The target is an antitoxin VbhA domain-containing protein from Corynebacterium.

Target sequence: MKLKVRRFTNAELRARQRDLRAKLTESLGVALPSDDVLKELAWSGGFTYEQRDIYDELRRVESLLGER

Starting antibody Fv, numbered sequentially along each chain: VH: QITLKESGPTLVKPTQTLTLTCTFSGFGPSSEGSLDSWIRQPPGKALEWLASIFGEVIKSYNPSLKSRLTVTKDTSKNQVVLTMTNMDPVDTATYYCARVERRSFAYWGQGTLVTVSS VL: DIQMTQSPSSLSTSVGDRVTITCRASQDIEKYLAWYQQKPGKAPKLLIYDATSLQSGVASRFSGSGSGTDFTFTISSLQPEDVATYFCQQTIGNQKTFGQGTKLEIK

Every structure and binding call here is a prediction from a modeled interface, not a measurement.

## Variant 1: light-chain Asn94Val

In the starting design, our first reference, Asn94 of CDR-L3 lies against target Gly46, Phe47 and Thr48, hydrogen bonding to the backbone of Gly46 and Phe47. For the Asn94Val variant, the predicted strength of binding grows, and it becomes the reference.

Valine keeps the packing and the main-chain bond to target Phe47, and trades the Gly46 bond for a main-chain bond to Gly45. A compact, beta-branched residue probably suits this backbone pairing.

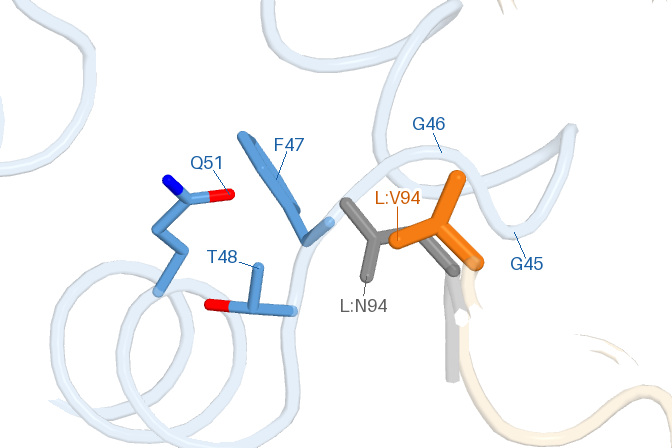
Light-chain Asn94Val, with the old side chain gray, the new one orange, and target Gly45, Gly46, Phe47, Thr48 and Gln51 blue. In every panel, a dashed line is a polar contact in that particular model; the text goes by what most predictions agree on, which may be fewer bonds.

## Variant 2: heavy-chain Phe54Leu

Phe54 in CDR-H2 rests on Val37, Glu40 and Leu41 of a target helix. With Phe54Leu, this binder is predicted to hold the target far more loosely, so phenylalanine stays.

The model yields no reliable bound arrangement, so there are no new contacts to explain the drop in this background.

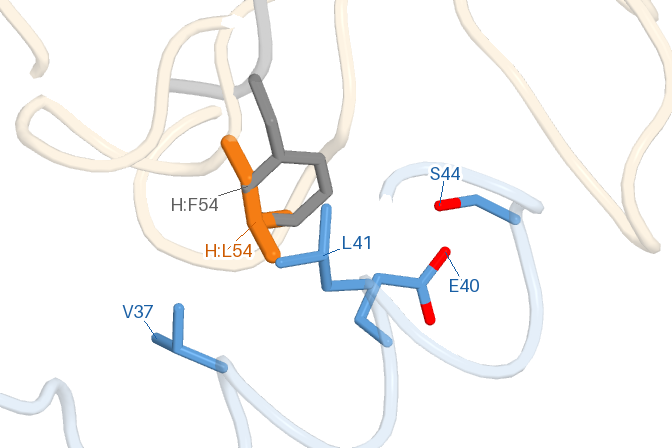
Heavy-chain Phe54Leu with target Val37, Glu40, Leu41 and Ser44.

## Variant 3: light-chain Gly93Ile

Gly93 in CDR-L3 only grazes target Gly45 and Phe47. Gly93Ile on the binder puts predicted binding up against the reference, and the substitution is carried forward.

Isoleucine packs against target Thr48 and Tyr49, while heavy-chain Leu35 loses contact with target Gly46. The likely gain is nonpolar surface buried where glycine offers no side chain, perhaps with a stiffer loop as well.

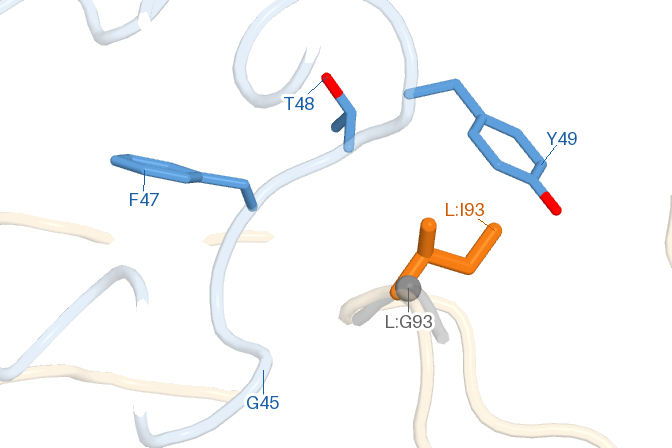
Light-chain Gly93Ile with target Gly45, Phe47, Thr48 and Tyr49.

## Variant 4: light-chain Ile92Leu

Ile92 in CDR-L3 leans on target Tyr49 and Arg52. Here is the call for Ile92Leu: predicted binding is flat, and the reference keeps isoleucine.

Leucine reaches the same residues, suggesting that the exact branching matters little here.

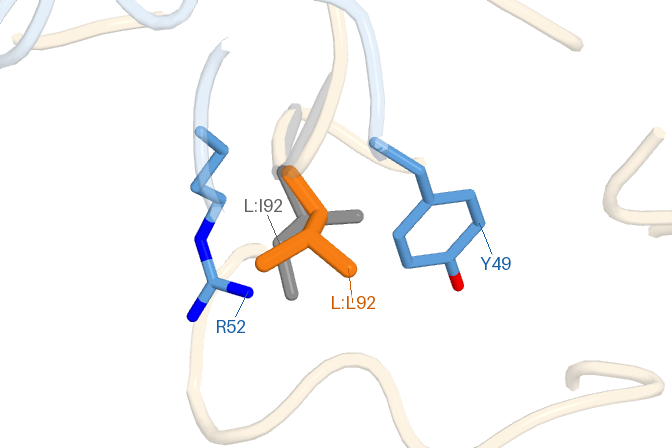
Light-chain Ile92Leu with target Tyr49 and Arg52.

## Variant 5: heavy-chain Phe54Asn

Asparagine replaces the CDR-H2 ring that covers target Val37, Glu40 and Leu41. For the Phe54Asn variant, computed binding strength shrinks sharply, and the reference stands.

Asparagine touches only target Leu41. A short, polar amide is probably a poor cover for this largely nonpolar patch of helix.

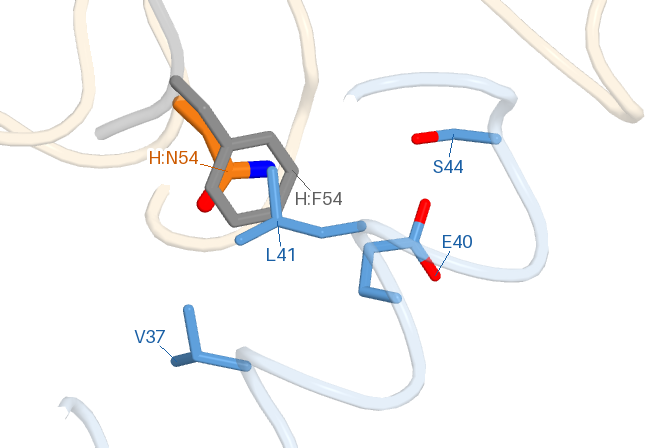
Heavy-chain Phe54Asn with target Val37, Glu40, Leu41 and Ser44.

## Variant 6: light-chain Thr91Tyr

Thr91 in CDR-L3 makes only glancing contact with target Gly45. As for Thr91Tyr, the binder is expected to bind more loosely, so threonine is retained.

Tyrosine finds no consistent contact with the target. The contacts leave the loss largely unexplained, though the bulky ring may disturb the loop's own packing.

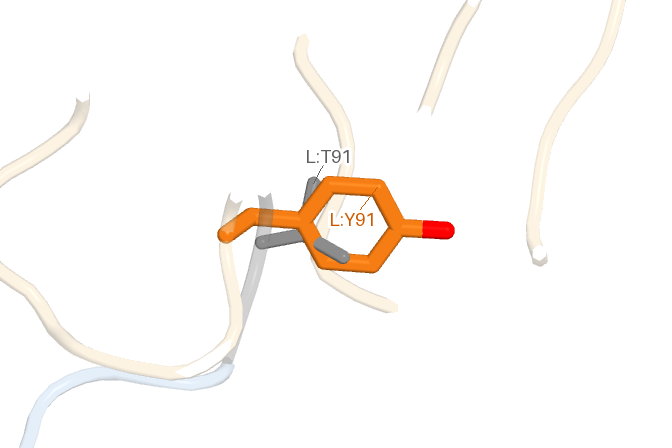
Light-chain Thr91Tyr, with no target residue near enough to be drawn.

## Variant 7: heavy-chain Arg103Ser

Arg103 in CDR-H3 hydrogen bonds to the backbone of target Ala42 and lies along Ser44 and Gly45. Arg103Ser leaves modeled binding level with the reference and is not adopted.

Serine bonds to the backbone of target Trp43 instead, which may offset the lost contacts, or those contacts may simply be worth little.

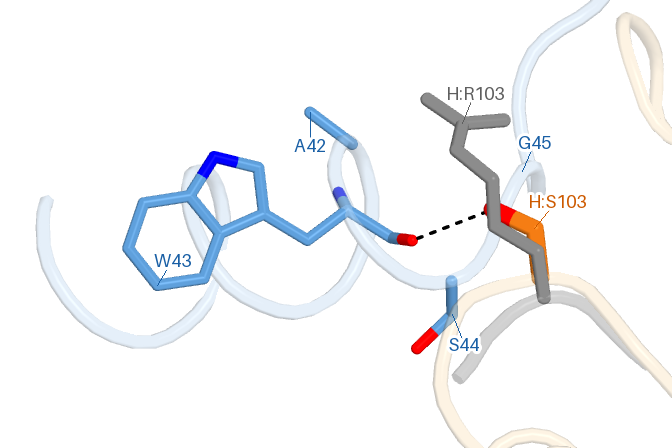
Heavy-chain Arg103Ser with target Ala42, Trp43, Ser44 and Gly45.

## Variant 8: heavy-chain Glu32Asp

Glu32 in CDR-H1 has no lasting contact with the target. The call for Glu32Asp is that predicted binding is flat, so glutamate stays.

Aspartate does not engage the target either. Shortening an unengaged side chain while keeping its charge presumably changes little.

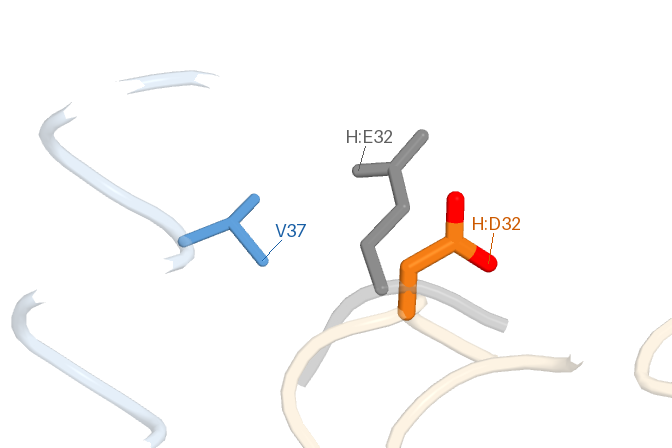
Heavy-chain Glu32Asp with target Val37.

## Variant 9: light-chain Val94Tyr

Val94 pairs its backbone with target Gly45 and Phe47 and nestles against Gly46, Phe47 and Thr48. For the Val94Tyr variant, predicted binding strength falls steeply, and valine is kept.

Tyrosine preserves those contacts, but light-chain Gln27 loses a hydrogen bond to target Tyr49. The local contacts do not explain so large a drop; the ring may be too big to fit without shifting its neighbors.

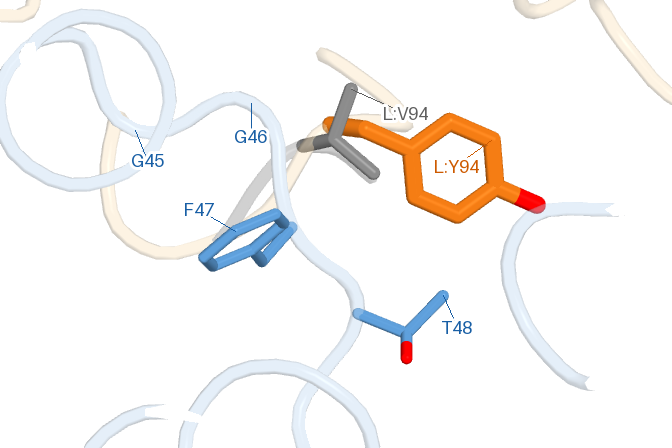
Light-chain Val94Tyr with target Gly45, Gly46, Phe47 and Thr48.

## Variant 10: light-chain Lys96Arg

Lys96 in CDR-L3 donates a hydrogen bond to the backbone of target Gly45. With Lys96Arg, this binder is predicted to bind more tightly, and it becomes the reference.

Arginine bonds to the backbone of target Ser44 as well as Gly45, and light-chain Asp28 gains a backbone hydrogen bond to target Tyr49. The broad guanidinium group can probably bridge neighboring carbonyls at the helix end better than lysine's amine can.

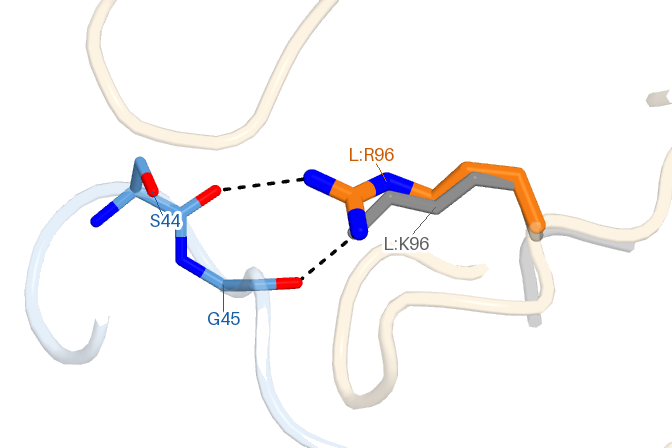
Light-chain Lys96Arg with target Ser44 and Gly45.

## Variant 11: heavy-chain Phe54Leu

This substitution returns on a reference that has since gained light-chain Ile93 and Arg96, with heavy-chain Phe54 still on target Val37, Glu40 and Leu41. Phe54Leu here leaves computed binding about level with the reference and is not carried forward.

Leucine holds target Glu40 and Leu41 but misses Val37. Given the large loss in variant 2, a firmer CDR-L3 anchor may be what now makes a smaller hydrophobic residue sufficient. A substitution's effect can depend on its background.

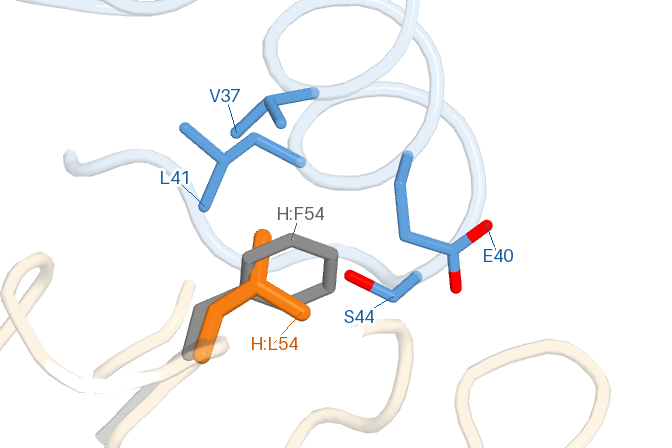
Heavy-chain Phe54Leu with target Val37, Glu40, Leu41 and Ser44.

## Variant 12: heavy-chain Leu35Met

Leu35 in CDR-H1 sits against target Ser44. Here is the call for Leu35Met: expected binding is flat, and leucine remains.

Methionine touches target Gly46 as well as Ser44. The extra contact may be too small to matter, or be offset by the cost of ordering a more flexible side chain.

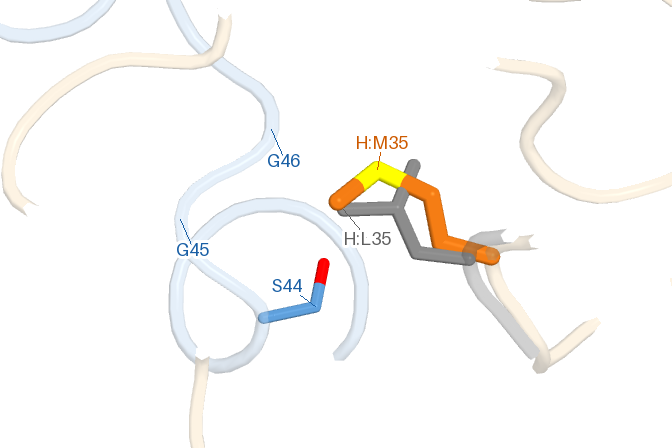
Heavy-chain Leu35Met with target Ser44, Gly45 and Gly46.

## Variant 13: light-chain Arg96Trp

Tryptophan replaces the arginine that bonds to the backbone of target Ser44 and Gly45. For the Arg96Trp variant, modeled binding strength shrinks greatly, so arginine stays.

Tryptophan rests on target Gly45 without those hydrogen bonds, and the bond from light-chain Asp28 to target Tyr49 also disappears. The site appears to need a flexible donor that can reach the carbonyls, which a rigid indole supplies poorly.

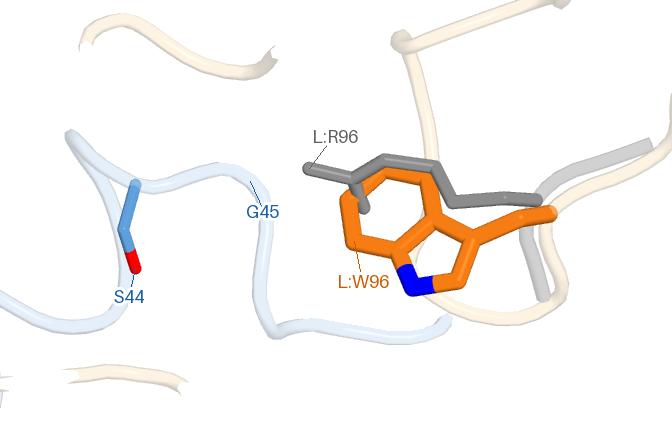
Light-chain Arg96Trp with target Ser44 and Gly45.

## Variant 14: light-chain Gln95Leu

Gln95 in CDR-L3 just brushes target Thr48. As for Gln95Leu, the binder is predicted to bind much like the reference, which is unchanged.

Leucine makes no stable target contact. Light-chain Asp28 loses its bond to target Tyr49 and light-chain Ile93 comes off target Thr48, suggesting that neither contact is essential.

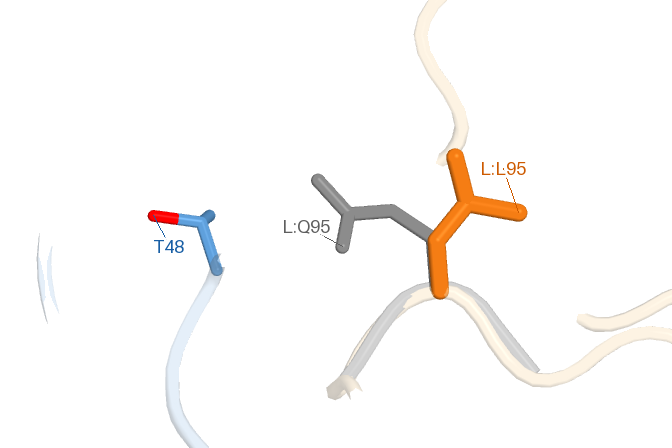
Light-chain Gln95Leu with target Thr48.

## Variant 15: heavy-chain Arg103Asn

Arg103 still bonds to target Ala42 and lines Ser44 and Gly45, but it also sits near the like charge of target Arg52. Arg103Asn on the binder leaves predicted binding flat against the reference, and arginine is retained.

Asparagine only skims target Trp43, Ser44 and Gly45. Relief of repulsion may balance the lost contacts, though together with the serine result this suggests a position with little net contribution.

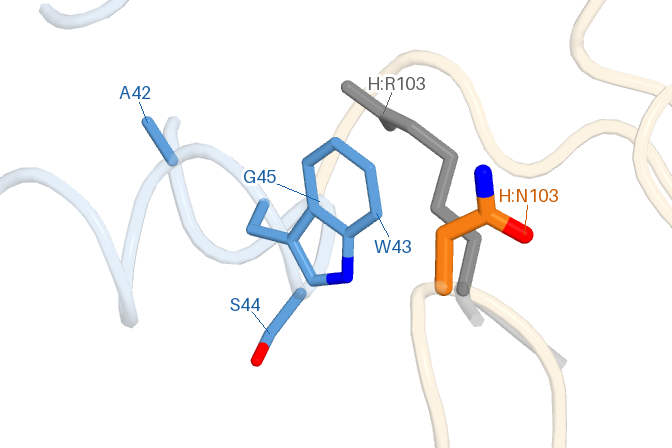
Heavy-chain Arg103Asn with target Ala42, Trp43, Ser44 and Gly45.

## Variant 16: light-chain Val94Leu

Leucine replaces the valine that pairs with the backbone of target Gly45 and Phe47 and fits against Gly46 through Thr48. The call for Val94Leu is that predicted binding is far down, so valine stays.

Leucine keeps the same local contacts. Light-chain Asp28 and Ile93 let go of target Tyr49 and Thr48 respectively, but variant 14 tolerates those same losses. Leucine's longer reach or lack of beta branching is the likelier cause.

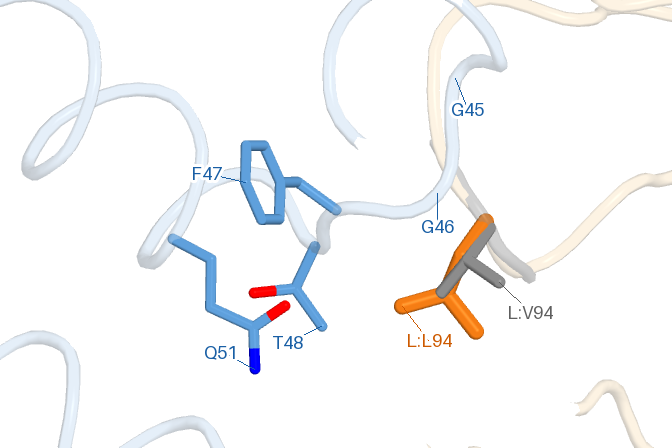
Light-chain Val94Leu with target Gly45, Gly46, Phe47, Thr48 and Gln51.

## What the predictions favor

The best design carries light-chain Gly93Ile/Asn94Val/Lys96Arg and is predicted to bind far better than the start.

Its sequence: VH: QITLKESGPTLVKPTQTLTLTCTFSGFGPSSEGSLDSWIRQPPGKALEWLASIFGEVIKSYNPSLKSRLTVTKDTSKNQVVLTMTNMDPVDTATYYCARVERRSFAYWGQGTLVTVSS VL: DIQMTQSPSSLSTSVGDRVTITCRASQDIEKYLAWYQQKPGKAPKLLIYDATSLQSGVASRFSGSGSGTDFTFTISSLQPEDVATYFCQQTIIVQRTFGQGTKLEIK

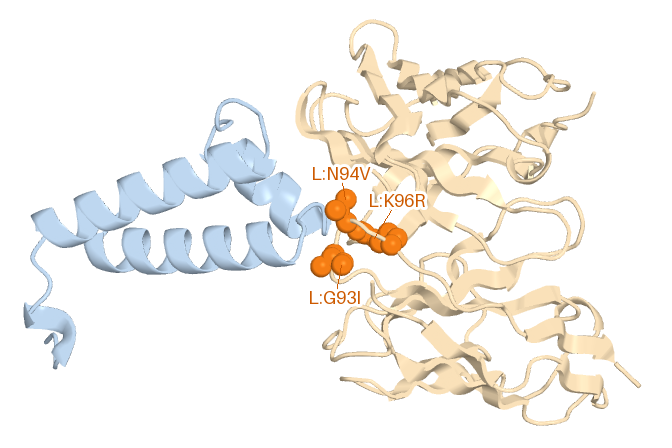
The whole final complex, with the target pale blue, the binder pale orange and the side chains that differ from the start as orange spheres.

The predictions favor a binder whose CDR-L3 follows the target from Ser44 to Tyr49. On the light chain, that means compact valine at 94 for backbone pairing, arginine at 96 to bond with the target's carbonyls, isoleucine at 93 against target Thr48 and Tyr49, and isoleucine or leucine at 92 against target Tyr49 and Arg52. Light-chain Glu30 also forms a salt bridge with target Arg52, though no variant tests it.

On the heavy chain, position 54 favors a hydrophobic side chain against the target helix around Leu41. Phenylalanine is the safer choice, since leucine is tolerated only in the later background. Heavy-chain 32, 35 and 103 and light-chain 95 are indifferent to the substitutions tried. The predictions argue against tyrosine or leucine at light-chain 94, tryptophan at light-chain 96, tyrosine at light-chain 91, and small, polar asparagine at heavy-chain 54.